# Substitutions in a nanobody against Bemisia tabaci phosphatidylethanolamine-binding protein

The target is phosphatidylethanolamine-binding protein from Bemisia tabaci.

Target sequence: MGTHFLTALPSILNFRHLCIILVVLNQIFSTLSHTGDDILQFKLQTSNIVPLIIPIMPQHELSIVYKHTTVKCGNKINGYEMMEAPVEVTWPAKDDFYYTLFMIGPDSRVREQPIDRNWLHWLVTNIKGNDVGNGDEIAEYCGSLAGYEIGLHRLIYVAFENPSGKKVKLDLKRIDEEAPYEKRTKFDLLNFTKQYGMHKPVAANFAVLDLEFRLPGQ

Starting nanobody, numbered sequentially rather than by an antibody scheme: QVQLQESGGGLVQSGGSLRLSCAASRNIFPNSSSGWYRQAPGNQRELVASISSFGLKYYVDSVKGRFTISRDIAENTVYLQMNSLNPEDTAVYYCKGKEYEGLIIEPYWGKGTQVTVSS

Co-folded model of the target and the binder:
């Protein structure tokens, strides 16, 4: 009687310890899942984006969904995947605030000697809330790779809060997709955002363009 | 090849209205920007209005508040509603569309439609 009872007690305690370990592991996993923005922030820092290109760490991930890929904190993409504009662009926006969305390539023409930094791919201002389609497109989306040599190039997406969350008037001439290459070179994001009082980057993301060969039309 | 066909041009008195239509042979408008350009005699062709794949609209200053660009995705058609026309709006109006062929942007132009505004 006592020998069976003592043998059963260790079996029960071992199972309880396993259950506790599994619960603790699940809590650790859940905590790590809640730090998704911390992973973005770590990658923005280690990829030399914050504070060198974006002056202040954004708190949120900018969701960028293309037809054939999604931007995921430094994933590799190719020219075919970015040729057309994203199909969805979202961030945690305040409904009554206005925002400005930038897409830039800081590594034009090469990362090691970026003489054309930053290459301006897209600029939409006066976006009310989270609806990019209601904004003013100042630089039309351009998925052209003309600004890049063979190699790896960062592509940075960032949404800034407009000053006081209000509309702004940008003193920048409209840039069409077919505009000459030079119209998109040397875009100074830091000076531009400072000039217009855009001090708060609220959301960002990035991909790495992997350009292995010269593309047609370059 | 994408073919673009403009319609709705003609002669109208100053202060009048016209609605231009541009029908595409394929459904290109959801995937790329499109727009209206105009060319008066002796001038270069100039952008009048554009609409992006997102539906973002752009107007040159001389037509803001008078012209409205829109599209009907189901009909493969882009429109230009032109109100409060004046003689300076007299031109041939061209529809422009685009298609991506691999990594090359293929621009397409319609044949144009004449808009004449009499004083």
């Amino acid at each position: 009687m006592g020998t069976h009872f003592l043998t059963a007690l260790p079996s029960i305690l071992n199972f309880r310890h396993l259950c506790i370990i599994l619960v603790v592991l699940n809590q650790i996993f859940s905590t790590l899942s809640h730090t998704g923005d911390d992973i973005l922030q770590f990658k923005l820092q280690t990829s030399n984006i914050v504070p060198l290109i974006i002056p202040i760490m954004p708190q949120h991930e900018l969701s960028i969904v293309y037809k054939h890929t999604t931007v995921k904190c430094g994933n590799k993409i190719n020219g075919y995947e970015m040729m057309e504009a994203p199909v969805e662009v979202t961030w945690p926006a305040k409904d009554d605030f206005y925002y400005t969305l930038f897409m830039i390539g800081p590594d034009s023409r090469v990362r090691e000697q970026p003489i054309d930094r930053n290459w301006l791919h897209w600029l939409v201002t006066n976006i009310k809330g989270n609806d990019v389609g209601n904004g003013d497109e100042i630089a039309e989306y351009c998925g052209s790779l003309a600004g890049y040599e063979i190699g790896l190039h960062r592509l940075i997406y960032v949404a800034f809060e407009n000053p006081s969350g209000k509309k702004v008037k940008l003193d920048l001439k409209r840039i069409d997709e077919e505009a000459p290459y030079e119209k998109r070179t040397k875009f100074d994001l830091l000076n531009f955002t400072k000039q217009y009082g855009m001090h708060k980057p609220v959301a960002a993301n990035f991909a790495v363009l992997d350009l292995e060969f010269r593309l047609p039309g370059q | 090849q994408v073919q673009l066909q403009e319609s709705g041009g003609g002669l109208v008195q100053s202060g009048g209205s016209l609605r231009l239509s541009c029908a595409a042979s394929r459904n290109i408008f959801p995937n790329s920007s499109s727009g209206w350009y105009r060319q008066a005699p002796g001038n270069q062709r100039e952008l009048v209005a554009s609409i992006s794949s997102f539906g973002l609209k752009y107007y040159v200053d001389s037509v803001k508040g008078r012209f409205t660009i829109s599209r009907d995705i189901a009909e493969n058609t882009v429109y230009l509603q032109m109100n409060s026309l004046n003689p300076e709006d007299t031109a041939v109006y061209y529809c422009k569309g685009k298609e991506y062929e691999g990594l090359i942007i293929e621009p397409y132009w319609g044949k144009g439609t004449q808009v004449t505004v009499s004083s």

All structures here, and every gain, loss or lack of change in binding, are computed rather than measured.

## CDR3 near target Tyr80

Design 1 introduces L103K into CDR3, and predicted engagement of the target stays about the same. The comparison is with the reference, the best design so far, which at this point is the starting nanobody. Binder Leu103 lies against target Gly79, Tyr80, Met83 and Leu215, whereas lysine keeps only the Tyr80 contact, and binder Ile105 also loses its packing against target Glu177. The contacts do not explain why these losses cost so little. The substitution is not carried forward.

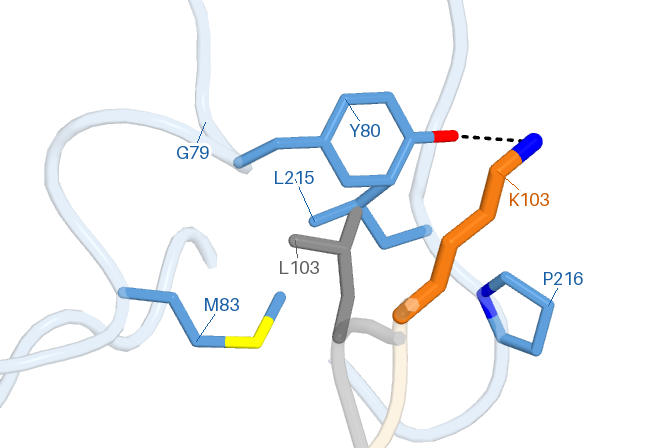
L103K is shown with the old side chain in gray, the new one in orange, and target Gly79, Tyr80, Met83, Leu215 and Pro216 in blue. Dashes in these pictures mark polar contacts in a single prediction; the text goes by what most predictions agree on, which may be fewer bonds.

## CDR2 and the lysines of CDR3

For design 2, the S50W variant, we would expect weaker binding than for the reference. Ser50, in the binder's CDR2, forms a hydrogen bond with target Arg174. With tryptophan there, the nanobody cannot be placed reliably on the target. A plausible reading is that the large indole ring does not fit where the small hydroxyl sits.

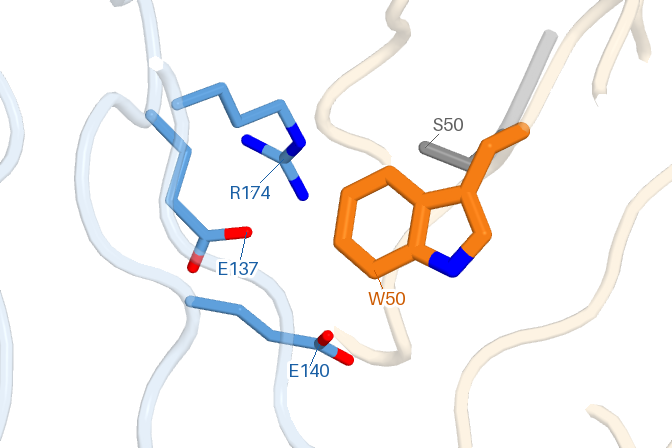
S50W is shown with target Glu137, Glu140 and Arg174.

In design 3, K98R within CDR3 is predicted to disfavor binding. Binder Lys98 forms salt bridges with an acidic cluster on the target, made up of Glu140, Glu177 and Glu178. Arginine preserves the positive charge, yet no dependable model of the complex results. Charge alone therefore seems insufficient, and the compact ammonium group of lysine may fit among these carboxylates better than a broad, flat guanidinium group.

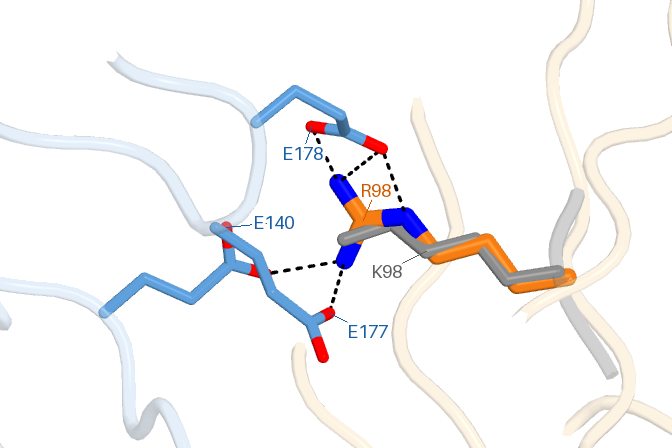
K98R is shown with target Glu140, Glu177 and Glu178.

Design 4 applies L56Y to the reference, which disfavors modelled binding. Leu56 in CDR2 rests against target Val124, Gly133, Gly135 and Glu137, while the tyrosine variant has no well-defined binding mode. Because glycines have no side chain, the binder here lies close to the target's main chain, and there may be too little room for a long, rigid aromatic group.

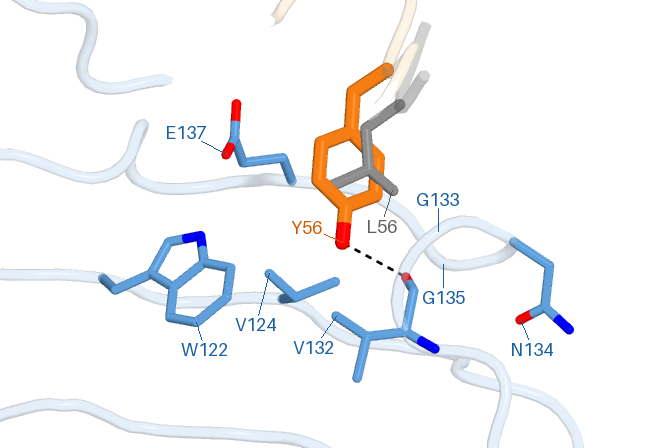
L56Y is shown with target Trp122, Val124, Val132 through Gly135, and Glu137.

With K98Y applied in design 5, binding is expected to be reduced. Tyrosine cannot reproduce the salt bridges from binder Lys98 to target Glu140, Glu177 and Glu178, and the position of the nanobody becomes uncertain. Together with the arginine result, this suggests that the site depends on both the charge and the shape of lysine.

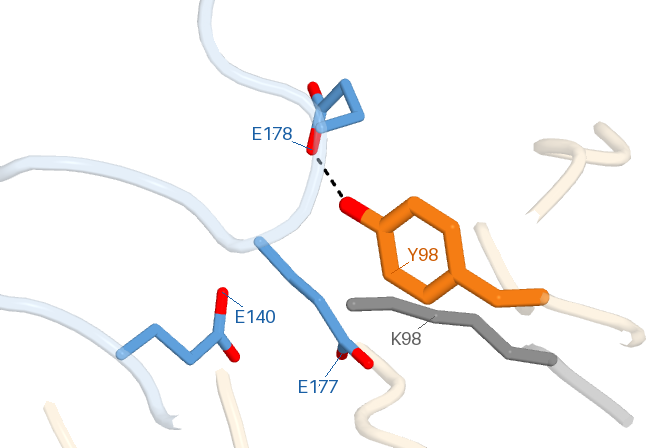
K98Y is shown with target Glu140, Glu177 and Glu178.

Design 6, the Y58E form of the binder, is predicted to grip the target less tightly. Tyr58 in CDR2 lies against target Arg174. Glutamate could in principle pair with that arginine, but no trustworthy complex emerges to support such a pairing. The loss may reflect removal of the aromatic surface, the addition of negative charge near an already acidic site, or both.

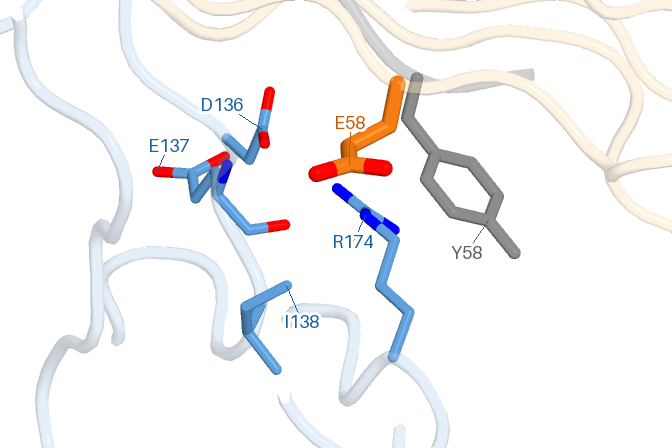
Y58E is shown with target Asp136, Glu137, Ile138 and Arg174.

Design 7 carries K96E, and computed engagement of the target wanes. Lys96 in CDR3 forms a salt bridge with target Glu178, whereas the variant finds no convincing bound arrangement. Reversing the charge probably turns an attraction into a repulsion.

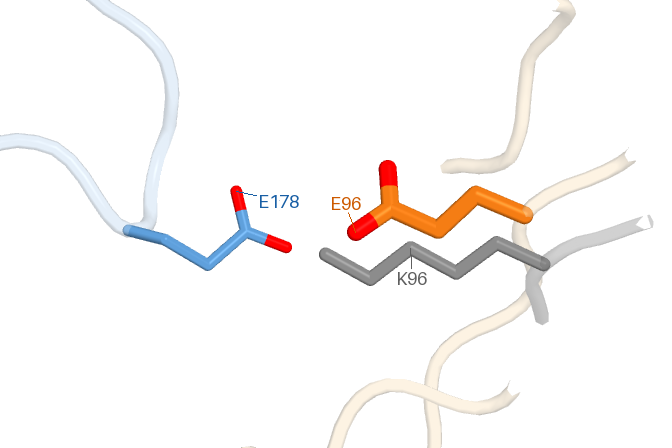
K96E is shown with target Glu178.

For design 8, S52D, we would expect binding to fall below that of the reference. Ser52 in CDR2 only grazes target Glu137, yet with aspartate in its place the complex is no longer modelled reliably. Repulsion between neighboring carboxylates is a likely cause, so even a residue with little contact may restrict the choice of side chain. The starting nanobody remains the reference.

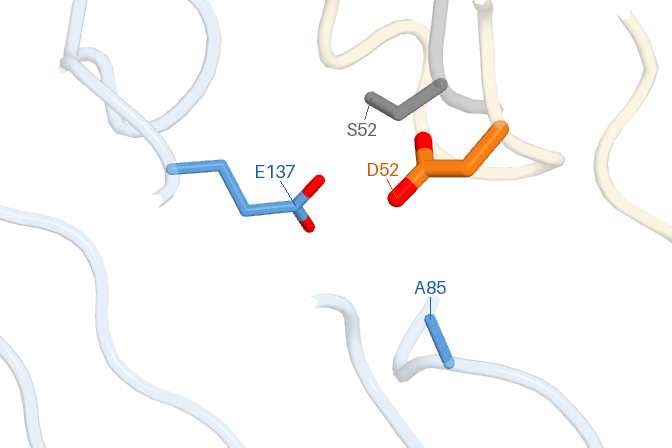
S52D is shown with target Ala85 and Glu137.

## CDR1 near target Glu140 and Glu84

In design 9, S33T within CDR1 favors predicted binding. Binder Ser33 forms a hydrogen bond with target Glu140, and threonine keeps that bond while also packing against the same glutamate. Its extra methyl group presumably fills a little space without sacrificing the hydroxyl interaction. This design becomes the reference.

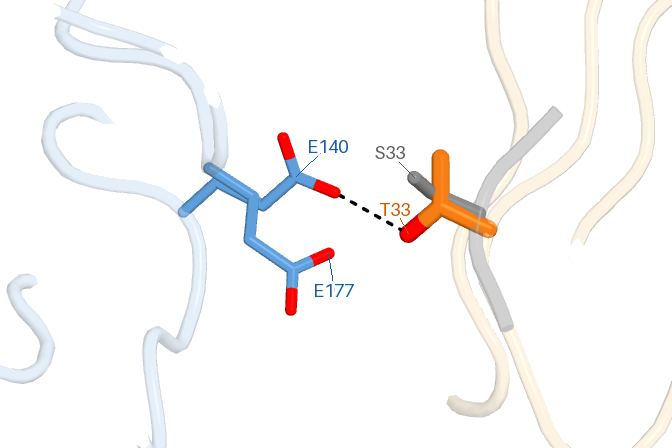
S33T is shown with target Glu140 and Glu177.

Design 10 adds N31S to the reference, which favors binding in the model. Both asparagine and serine at this CDR1 position make only marginal contact with target Glu84, so the contacts do not account for the gain. The new reference carries N31S together with S33T.

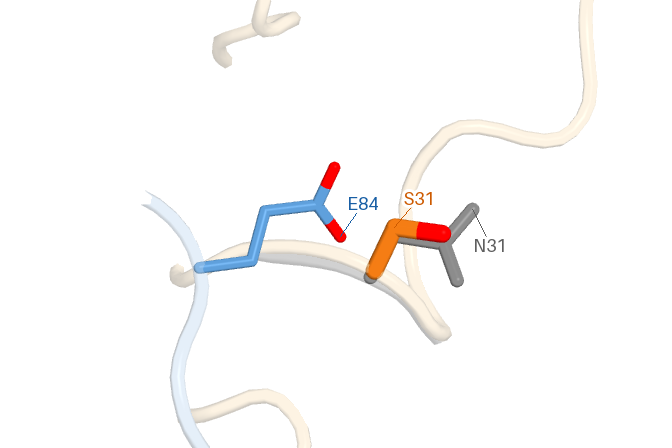
N31S is shown with target Glu84.

## CDR3 and the target backbone facing CDR2

With G102F applied in design 11, predicted binding is reduced. Gly102 in CDR3 sits at the edge of contact with target Tyr80 and Met83. Phenylalanine settles against Tyr80, but binder Ile105 loses its contact with target Met83. The ring, or the loss of glycine's backbone freedom, may shift the loop at a cost greater than the new contact repays. The glycine is retained.

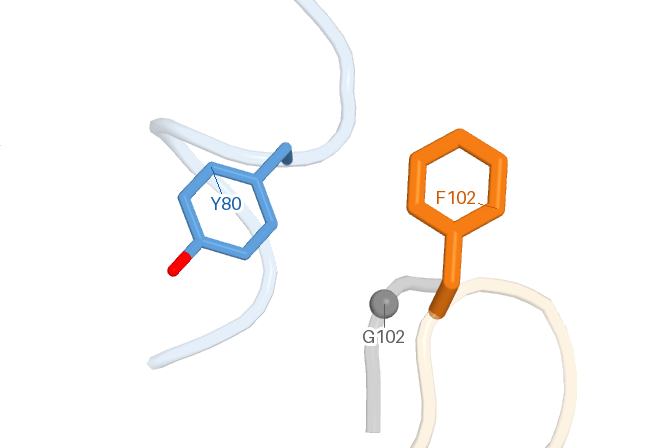
G102F is shown with target Tyr80.

Design 12, the L56N form, is predicted to grip the target far more tightly. In the reference, binder Leu56 makes only packing contacts, with target Val124, Val132, Gly133, Gly135 and Glu137. Asparagine forms hydrogen bonds to the backbone of target Val132, Gly133 and Gly135 while staying packed against Gly133 and Glu137. Its own backbone also bonds with that of Gly133.

This stretch of the target appears to offer main-chain polar groups that leucine can cover but cannot satisfy. A short amide can donate and accept hydrogen bonds at close range, whereas the tyrosine of design 4 carries its polar group at the far end of a bulky ring. L56N joins N31S and S33T in the reference.

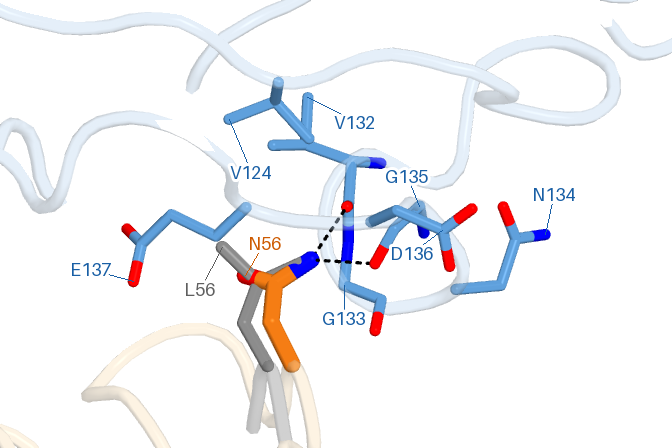
L56N is shown with target Val124 and the stretch from Val132 to Glu137.

Design 13 introduces I105L, and modelled engagement of the target weakens. Ile105 in CDR3 fits against target Met83 and Glu177, while leucine merely brushes Glu177. Binder Tyr100 gains a hydrogen bond to the backbone of target Met83, but binder Thr33 and Lys98 lose their hydrogen bond and salt bridge, respectively, with target Glu140. Binder Leu103 also loses its packing against target Gly79. Since leucine and isoleucine are isomers, branching close to the backbone may be what seats this loop and its neighbors. The isoleucine stays.

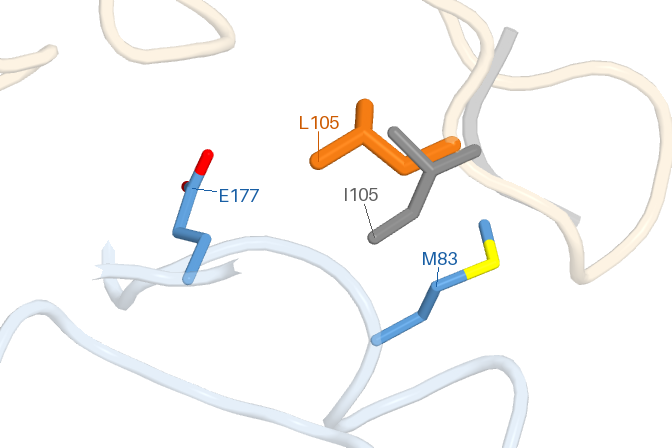
I105L is shown with target Met83 and Glu177.

For design 14, Y100N, we would expect binding on par with the reference. Tyr100 in CDR3 lies against target Met83 and Glu84 and forms a hydrogen bond with Glu177, while asparagine keeps only the Glu84 contact. Packing is also lost between binder Leu103 and target Gly79, and between binder Ile105 and target Glu177. A new salt bridge from binder Lys96 to target Glu177 may offset these losses. The reference is unchanged.

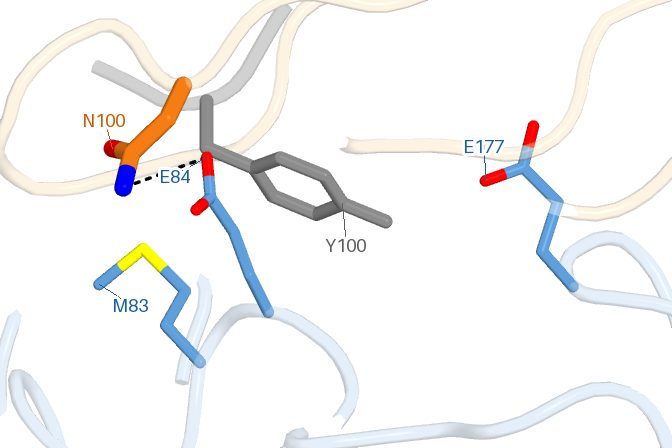
Y100N is shown with target Met83, Glu84 and Glu177.

## CDR1 and CDR2 beside charged target residues

In design 15, S32H within CDR1 has a roughly neutral influence on predicted binding. Binder Ser32 has no consistent contact with the target, whereas histidine forms a hydrogen bond with target Glu177. Binder Ser31 gains packing and a hydrogen bond with target Glu84, and binder Tyr100 bonds to the backbone of target Met83. In exchange, the binder loses the Thr33 hydrogen bond to target Glu140, the Lys98 salt bridge to target Glu177 and the Tyr100 packing against target Glu84. The gains and losses appear to cancel, and the substitution is not kept.

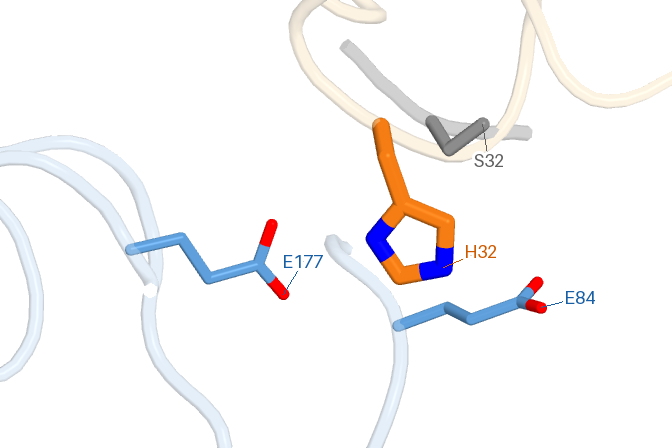
S32H is shown with target Glu84 and Glu177.

Design 16 applies S52D to the current reference, where it strongly disfavors computed binding. As in design 8, binder Ser52 makes only glancing contact with target Glu137, and the aspartate variant cannot be positioned with any certainty. The substitutions adopted since then do not rescue it, which is consistent with a local conflict between negative charges. The serine is retained.

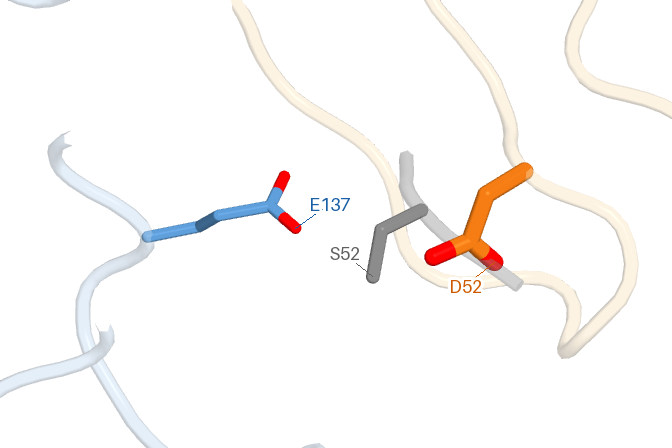
S52D is shown with target Glu137.

With Y58A applied in design 17, binding is predicted to be reduced. Alanine at this CDR2 position still contacts target Arg174, as tyrosine does, but a methyl group offers much less surface than a ring. Because both alanine and glutamate fare worse, the aromatic side chain itself probably matters, perhaps through a cation–π interaction with the arginine. The tyrosine is kept.

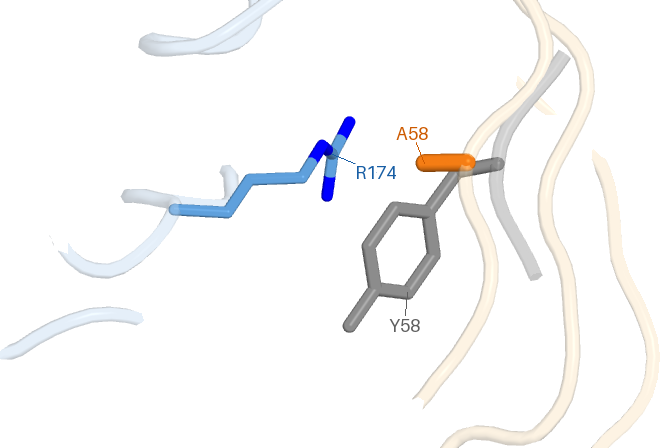
Y58A is shown with target Arg174.

## The interface as a whole

The best design overall is design 12, which carries N31S, S33T and L56N. It is predicted to bind far better than the starting nanobody, and its interface is modelled with confidence.

Final sequence: QVQLQESGGGLVQSGGSLRLSCAASRNIFPSSTSGWYRQAPGNQRELVASISSFGNKYYVDSVKGRFTISRDIAENTVYLQMNSLNPEDTAVYYCKGKEYEGLIIEPYWGKGTQVTVSS

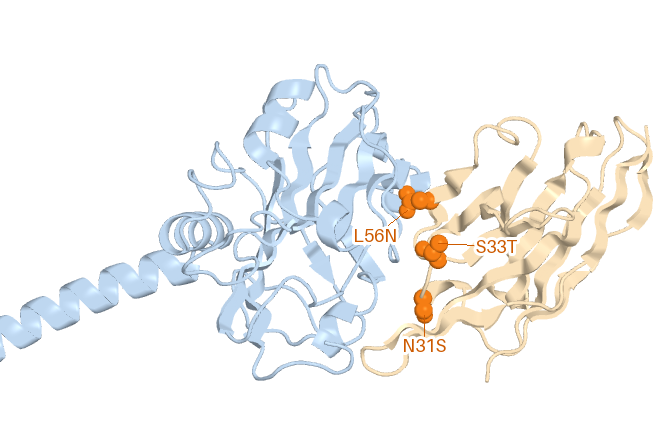
The final complex is shown with the target in pale blue, the binder in pale orange, and the side chains changed by N31S, S33T and L56N as orange spheres.

The predictions favor a binder that meets the target's backbone at Val132, Gly133 and Gly135 with a short amide, Asn56, and its acidic cluster of Glu140, Glu177 and Glu178 with Lys96 and Lys98. In CDR1 they prefer Thr33, which combines a hydrogen bond with packing at target Glu140, and Ser31, for reasons the contacts leave open.

Around these polar interactions, they favor an aromatic Tyr58 against target Arg174 and a β-branched Ile105 against target Met83 and Glu177. Binder Phe54 covers a hydrophobic patch of target Pro86, Val87, Trp122 and Val132, although no substitution tests its importance. Binder positions 32, 100 and 103 each tolerate the replacement tried, without gaining from it.

The predictions argue against acidic side chains at binder positions 52, 58 and 96, against bulky aromatic rings at 50, 56, 98 and 102, and against trimming Tyr58 to alanine. Even the conservative K98R and I105L are disfavored, which suggests that at these positions the target selects for side-chain shape as well as for charge or hydrophobicity.